User: A tryptophan lies among the helices of this site on the lysozyme inhibitor LprI N-terminal domain-containing protein from Betaproteobacteria.

The target sequence is MSAEFEYIAVDLDNDQKKLILKLASLWVRDEVTQADLNNNRKKWIRFRKYALSEVAGELAYYLNRSKNAYQSAYLDELIEHLEAYL

My starting nanobody is QVQLQESGGGLVQAGGSLRLSCAASGRTEGIYSVGWFRQAPGKEREFVAAIRLAGGYTNYADSVKGRFTISRDNAKNTVYLQMNSLKPEDTAVYYCAAPASYSGGTVEDYWGQGTQVTVSS

The predicted pose of the binder on its target:
Amino acid sequence: MSAEFEYIAVDLDNDQKKLILKLASLWVRDEVTQADLNNNRKKWIRFRKYALSEVAGELAYYLNRSKNAYQSAYLDELIEHLEAYL
Amino acid sequence: QVQLQESGGGLVQAGGSLRLSCAASGRTEGIYSVGWFRQAPGKEREFVAAIRLAGGYTNYADSVKGRFTISRDNAKNTVYLQMNSLKPEDTAVYYCAAPASYSGGTVEDYWGQGTQVTVSS
Repeated sequence: MSAEFEYIAVDLDNDQKKLILKLASLWVRDEVTQADLNNNRKKWIRFRKYALSEVAGELAYYLNRSKNAYQSAYLDELIEHLEAYL
Repeated sequence: QVQLQESGGGLVQAGGSLRLSCAASGRTEGIYSVGWFRQAPGKEREFVAAIRLAGGYTNYADSVKGRFTISRDNAKNTVYLQMNSLKPEDTAVYYCAAPASYSGGTVEDYWGQGTQVTVSS
């Protein structure tokens, strides 16, 4: 069988981790992913593939409704970063 | 603000089919995605499938691809999970969940109470 239980490690800083927890919490409830996102010393965060896909989509939903140019640029860069691992 | 209610669970023999429903009520205009999750005894809750209500994009866990189909009926504010070729390993409590966003940009997560699916060999 394929990699249904495998994790993709994604390089994230702590501000990016906080944003994901705030805006896309539903998709990152896996215990491993939660532990990594909440550990300020971990830089490489383990996501299930489905979770990365859903997080990117969730952030895109929020991006499409953002009226702040700085926030929009930040979200756009984060989405592209996540999608590079998919 | 949003209530989600699952239905359609039950006991079924291996190889059989069930259709789960997730009916949304309340302030449903803020819902933009619905996901199904499941939890078997002694295991962590795991993702099953998701659908985005605008555009209809779907996503599936590898363990269910080709066997399960998620779909929507926007007129009824209901999302379905058609489960075919069921295996004993699919035995779990199935939950639907949805993020919702309204004016102001806040995202809230809503969960149903769960429905039991039991697949006998």

How do they meet?

Reply: All structures and binding effects here are a model's presumably reasonable guesses, not measurements. Numbering each chain sequentially, target Trp27 and Leu26 rest against binder Phe37, Pro99 and their neighbors. Binder loops CDR1 and CDR2 reach target Glu58 and Glu54, respectively.

User: Binder Gly105, in CDR3, grazes target Tyr62. Is G105T a tighter or a looser binder than the start?

Reply: Much tighter, by prediction, so it becomes the parent sequence for further mutations. Thr105 makes no lasting target contact, while binder Tyr57 gains a hydrogen bond to target Ser53. The benefit may be indirect, through loop shape.

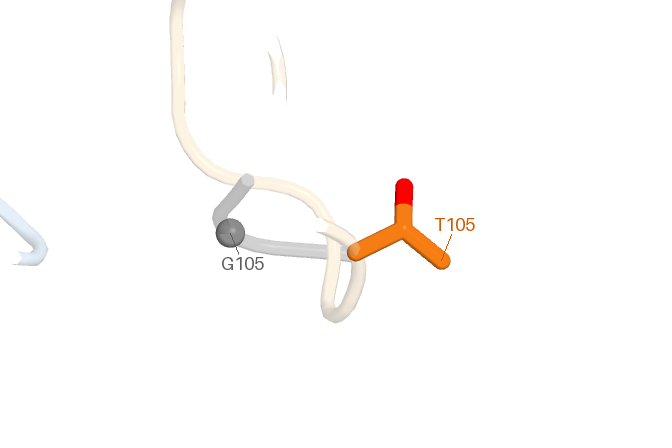
G105T is overlaid on the new pose, old side chain gray and new orange, with target residues, blue elsewhere, too distant to draw. The close-ups each come from a single predicted structure, whose polar contacts are dashed; the discussion ignores those that don't recur across predictions.

User: In CDR3, Ser101 brushes target Tyr61 and Tyr62, while Asp109 hydrogen-bonds to target Ser25 and the Leu26 backbone. How does S101D with D109F fare?

Reply: It is predicted to fare far worse, with no reliable placement on the target. Phenylalanine cannot make aspartate's hydrogen bonds, though either mutation could be responsible.

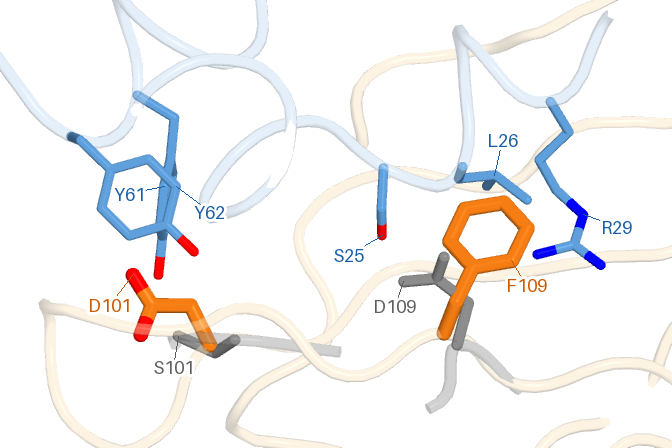
D109F and S101D are overlaid on the earlier pose near target Ser25, Leu26, Tyr61 and Tyr62.

User: In CDR2, Arg52 forms a salt bridge with target Glu54, and both it and Tyr57 hydrogen-bond to target Ser53. Does R52S with Y57F leave binding unchanged?

Reply: No, predicted binding drops sharply, and the pose is uncertain. Removing both the positive charge and the tyrosine hydroxyl probably weakens the hold on this polar stretch.

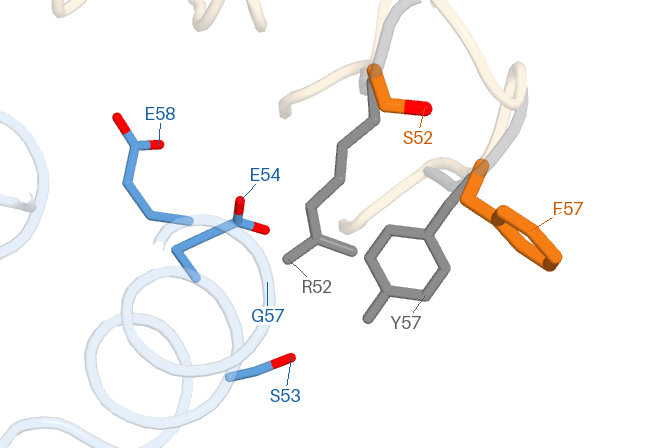
R52S and Y57F are overlaid on the earlier pose near target Ser53 and Glu54.

User: In CDR1, Tyr32 hydrogen-bonds to target Glu58 and leans on Tyr61, while binder Ser33 skims target Trp27. Is Y32D with S33D tighter or looser?

Reply: Far looser, the model suggests, and no convincing complex emerges. Two new carboxylates near target Glu58 would plausibly be repelled.

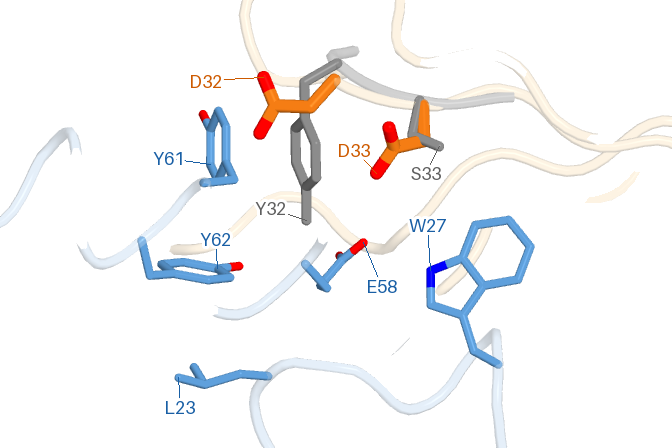
Y32D and S33D are overlaid on the earlier pose near target Trp27, Glu58 and Tyr61.

User: Binder Arg52 pairs with target Glu54, and Ala97 in CDR3 touches target Leu26. How does R52Y with A97L fare?

Reply: Far worse in the prediction, without a dependable pose. Tyrosine gives up the charge pairing, and leucine may crowd a space suited to alanine.

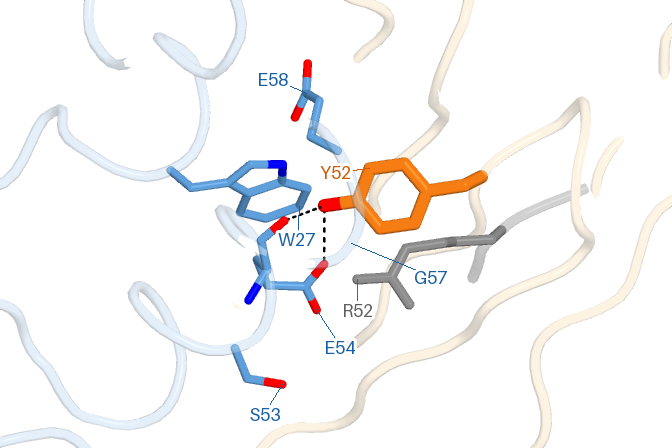
R52Y is shown with target Trp27, Glu54 and Glu58.

User: Gly35 in CDR1 just reaches target Trp27, and binder Asp109 holds target Ser25 and Leu26. Does G35D with D109E leave binding unchanged?

Reply: No, computed binding falls steeply, leaving the placement unresolved. Aspartate may bury a charge beside the tryptophan, and the longer glutamate may misalign the hydrogen bonds.

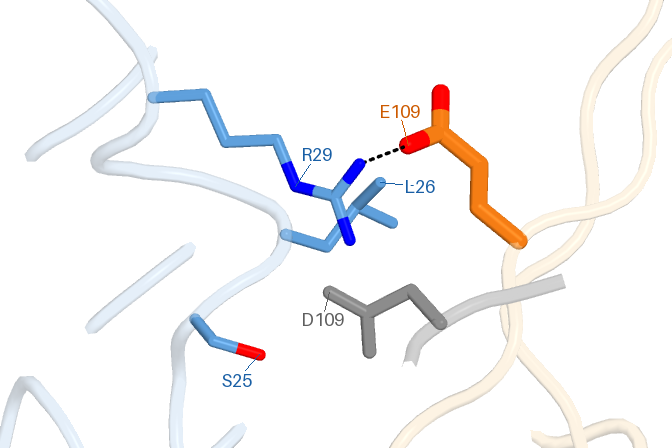
D109E is shown with target Ser25, Leu26 and Arg29.

User: Binder Ser33 has only glancing contact with target Trp27, as binder Ser101 does with target Tyr61 and Tyr62. Is S33T with S101E tighter or looser?

Reply: Tighter, as modelled, and both mutations join the parent sequence. Thr33 settles against target Trp27, while Glu101 hydrogen-bonds to target Tyr61 and forms a salt bridge with Arg65. Binder Tyr57 loses its bond to target Ser53. Threonine's extra methyl and glutamate's reach and charge could each contribute.

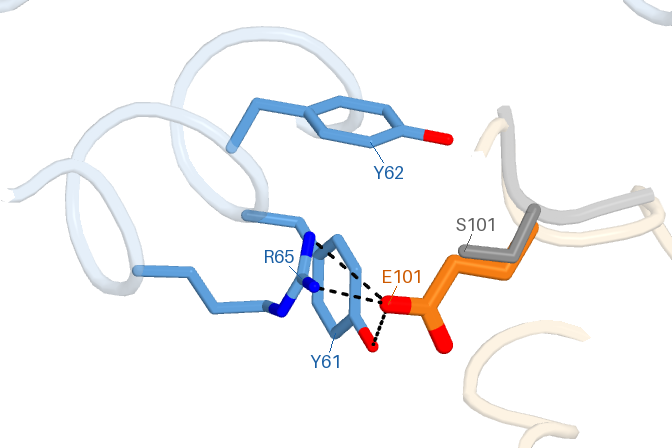
S101E is shown with target Tyr61, Tyr62 and Arg65.

User: Binder Glu101 now pairs with target Arg65, and its neighbor Ala100 grazes target Tyr62. How does A100D with E101R fare?

Reply: It is expected to fare far worse. The nanobody shifts, Asp100 finds no steady partner, and Arg101 pairs with target Glu58, which loses binder Tyr32 and Pro99. The reversed charge may steer the loop away from target Arg65.

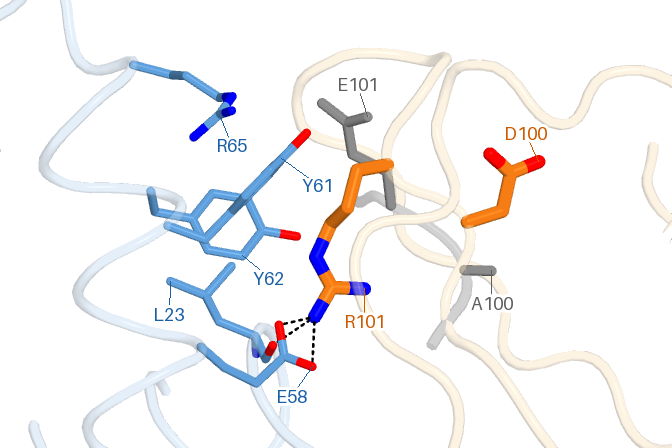
E101R and A100D are shown with target Glu58, Tyr61, Tyr62 and Arg65.

User: Ala98 in CDR3 brushes target Leu26, and binder Glu101 engages target Tyr61 and Arg65. Does A98W with E101Y leave binding unchanged?

Reply: No, predicted binding goes down greatly, with no trustworthy arrangement. Tyrosine cannot keep the salt bridge, and tryptophan's bulk may distort the loop's base.

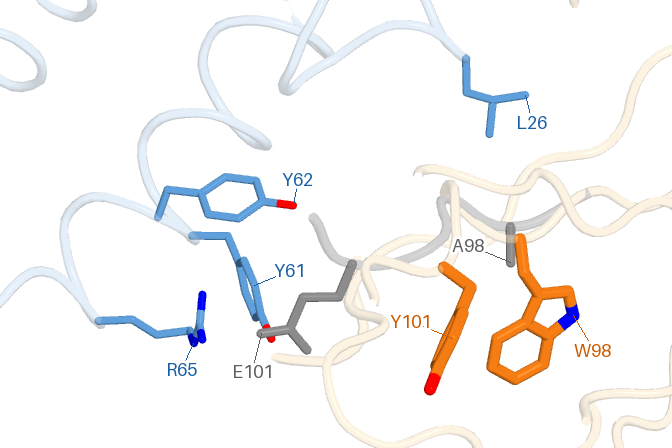
E101Y and A98W are overlaid on the earlier pose near target Leu26, Tyr61 and Arg65.

User: Binder Tyr32 hydrogen-bonds to target Glu58, and binder Asp109 to target Ser25. Is Y32M with D109W tighter or looser?

Reply: Much looser, by prediction. Met32 touches target Tyr61 and Trp109 covers target Ser25 and Leu26, but both hydrogen bonds vanish. The pose moves, parting binder Phe37 from target Trp27. Nonpolar contact seems a poor substitute for these bonds.

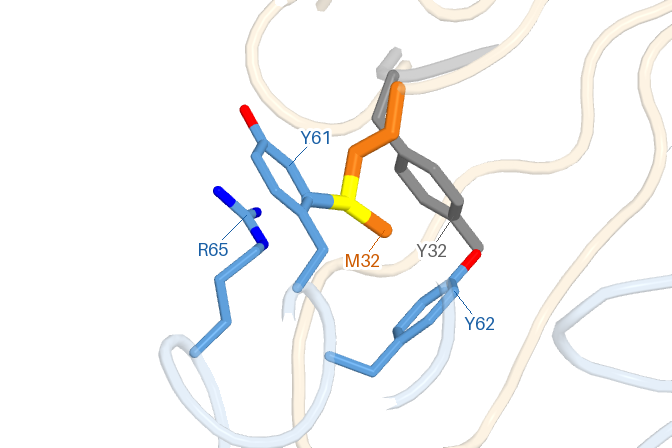
Y32M is overlaid on the new pose near target Tyr61, Tyr62 and Arg65.

User: Binder Tyr32 contacts target Glu58 and Tyr61, while Tyr102 in CDR3 lies against target Lys22, Leu23 and Tyr62. How does Y32H with Y102D fare?

Reply: It fares better in the model, and both mutations are carried forward. His32 keeps tyrosine's hydrogen bond and packing, while Asp102 has no persistent target contact. Binder Arg52 gains a salt bridge to target Glu58 and binder Val107 meets target Tyr62, though binder Glu101 leaves target Tyr61. The gain may come from this resettling, and neither mutation can be credited alone.

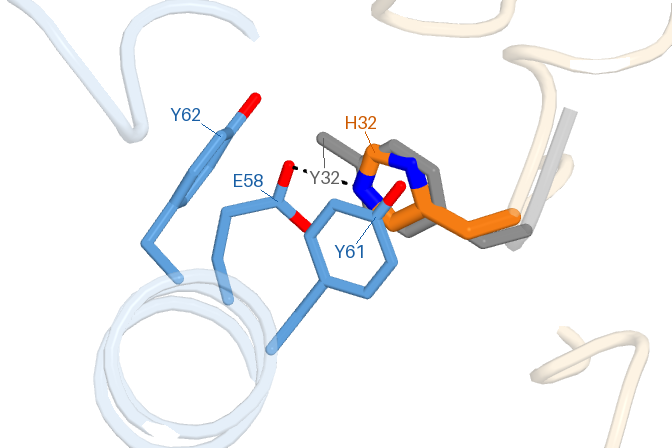
Y32H is shown with target Glu58, Tyr61 and Tyr62.

User: Binder Ala98 still only skims target Leu26. Does A98L leave binding unchanged?

Reply: Yes, predicted binding is about the same, so the parent sequence stays. Leu98 hardly reaches target Leu26 either, and binder Pro99 loses contact with it. The added bulk probably points away from the interface.

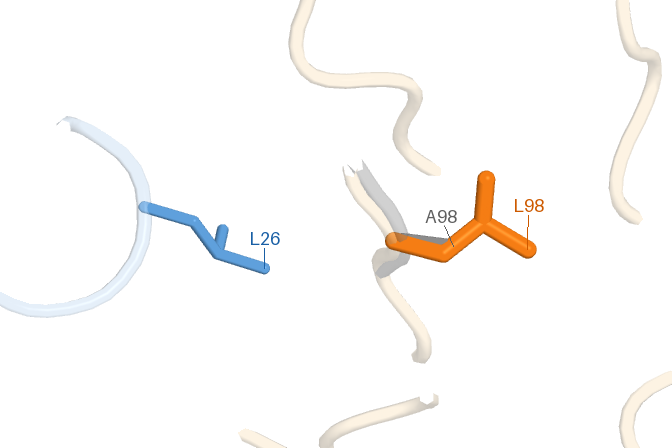
A98L is shown with target Leu26.

User: Binder Arg52 now bridges target Glu54 and Glu58. Is R52Y alone tighter or looser?

Reply: Looser, as computed. Tyr52 stays against target Gly57 and hydrogen-bonds to Glu58, but the salt bridges are gone. This acidic patch appears to prefer a positive partner.

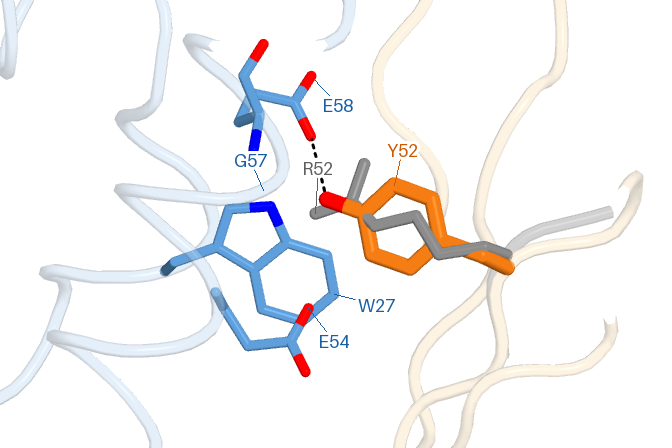
R52Y is shown with target Glu54, Gly57 and Glu58.

User: Binder Thr33 rests on target Trp27. How does T33F fare?

Reply: Far worse, by prediction. Phe33 reaches target Leu26, Trp27 and Glu58, but binder Phe37 loses target Trp27 and binder Arg52 leaves target Gly57. The ring probably acts as a wedge, gaining contacts at its neighbors' expense.

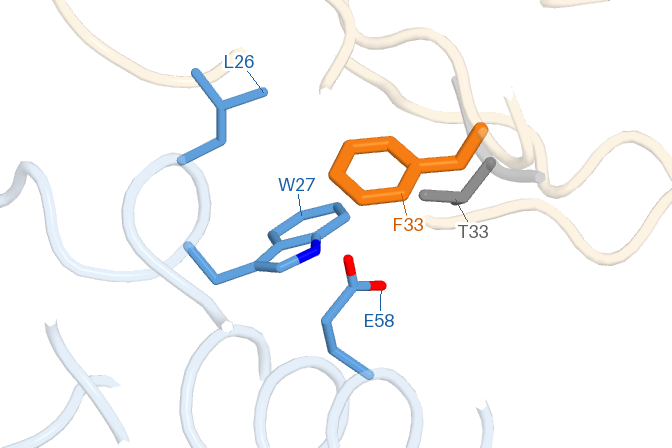
T33F is shown with target Leu26, Trp27 and Glu58.

User: Binder Ala97 touches target Leu26, and binder Val107 touches target Leu23 and Tyr62. Does A97F with V107W leave binding unchanged?

Reply: No, modelled binding falls a long way. Both rings keep those partners and Trp107 adds target Gln71, but the nanobody shifts, pulling its Phe37 and Phe47 off target Trp27. The extra volume likely pries the core apart.

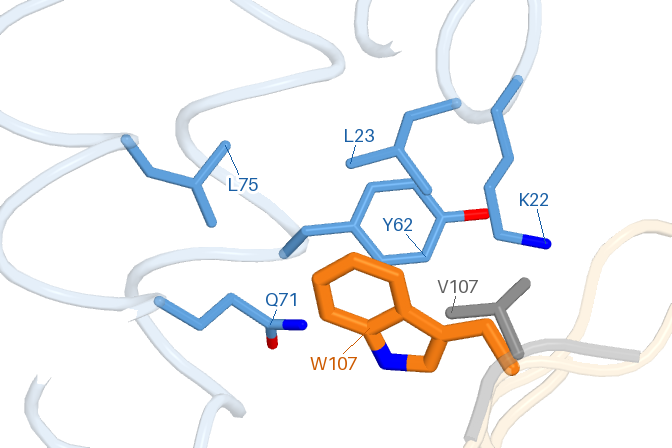
V107W is overlaid on the new pose near target Leu23, Tyr62 and Gln71.

User: Ala50 in CDR2 sits against target Trp27. Is A50V tighter or looser?

Reply: Looser, in the prediction. Val50 keeps that contact, but binder Arg52 loses its bridge to target Glu58, and binder Asn59 its bond to target Glu54, which binder Tyr57 takes up. Even modest bulk here seems to disturb the polar network.

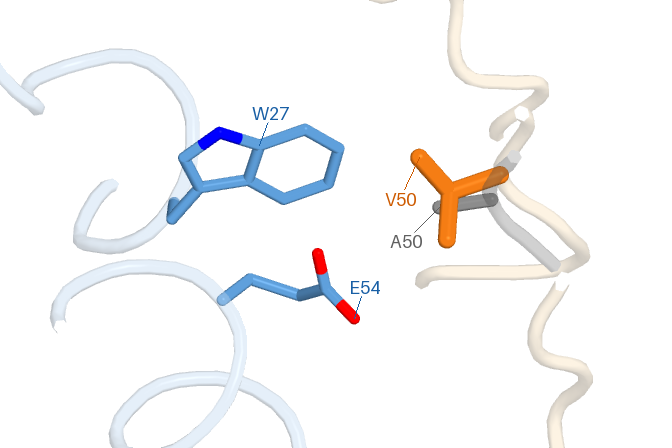
A50V is shown with target Trp27 and Glu54.

User: Asn59 in CDR2 hydrogen-bonds to target Glu54. How does N59R fare?

Reply: It is predicted to fare about equally and is not kept. Arg59 forms a salt bridge with target Glu54 while binder Arg52 loses its own, so one pairing apparently just replaces another.

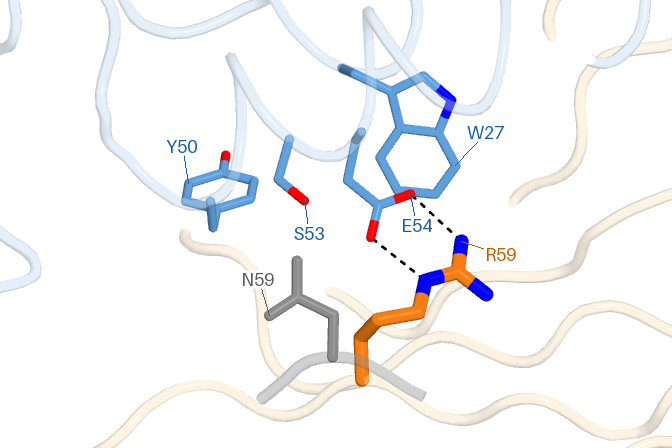
N59R is shown with target Trp27, Tyr50 and Glu54.

User: Binder Ala97 lies against target Leu26, which binder Ala98 only grazes. Does A97L with A98N leave binding unchanged?

Reply: No, expected binding drops sharply, and the design has no clear pose. Since position 98 tolerates leucine, crowding at 97 seems likelier, though asparagine may also harm.

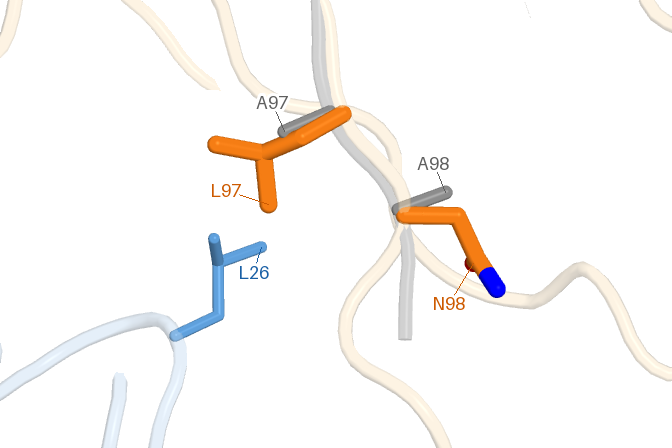
A97L and A98N are overlaid on the earlier pose near target Leu26.

User: Binder Glu101 touches target Tyr62 and pairs with Arg65. Is E101L tighter or looser?

Reply: Far looser, as modelled. Leu101 touches both residues but cannot form the salt bridge, and binder Trp111 loses target Arg29. This lone mutation suggests that the negative charge matters.

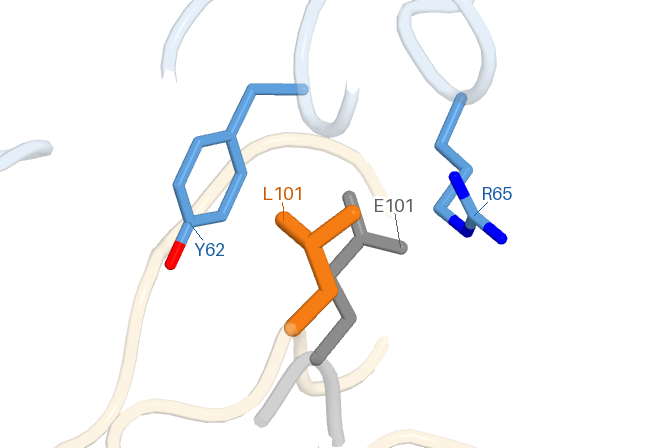
E101L is overlaid on the new pose near target Tyr62 and Arg65.

User: Which design is best overall?

Reply: The one carrying Y32H, S33T, S101E, Y102D and G105T. It is predicted to bind far better than the start, with a confidently modelled interface.

Its sequence is QVQLQESGGGLVQAGGSLRLSCAASGRTEGIHTVGWFRQAPGKEREFVAAIRLAGGYTNYADSVKGRFTISRDNAKNTVYLQMNSLKPEDTAVYYCAAPAEDSGTTVEDYWGQGTQVTVSS

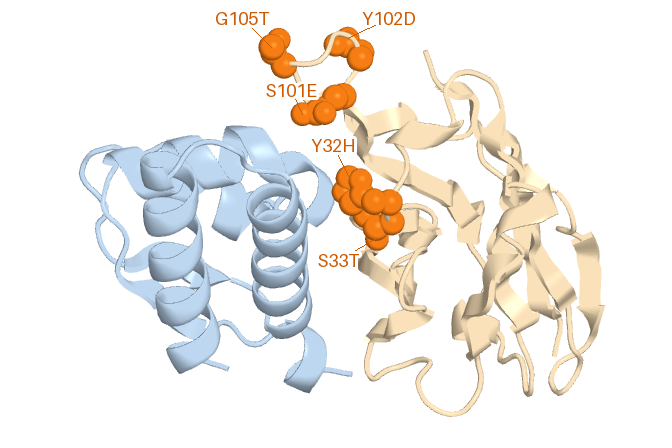
The final complex shows the target in pale blue and the binder in pale orange, with mutated side chains as orange spheres.

User: What does this target want from a binder?

Reply: The predictions favor a close nonpolar fit around target Leu26 and Trp27, built from binder framework residues Phe37, Phe47 and Trp111 and the compact Thr33, Ala50, Ala97 and Pro99.

Around that core, they favor matched polar partners: binder Arg52 for target Glu54 and Glu58, a hydrogen-bonding ring at binder position 32 for target Glu58 and Tyr61, binder Glu101 for target Arg65, and binder Asp109 for target Ser25, Arg29 and the Leu26 backbone. Binder Thr105 is favored too, despite lacking steady contact.

They disfavor large side chains at binder positions 33, 50 and 97, and losing the charges at 52, 101 or 109, although the evidence for 97 and 109 comes only from paired mutations. Added contact is best avoided when it displaces the packing around target Trp27.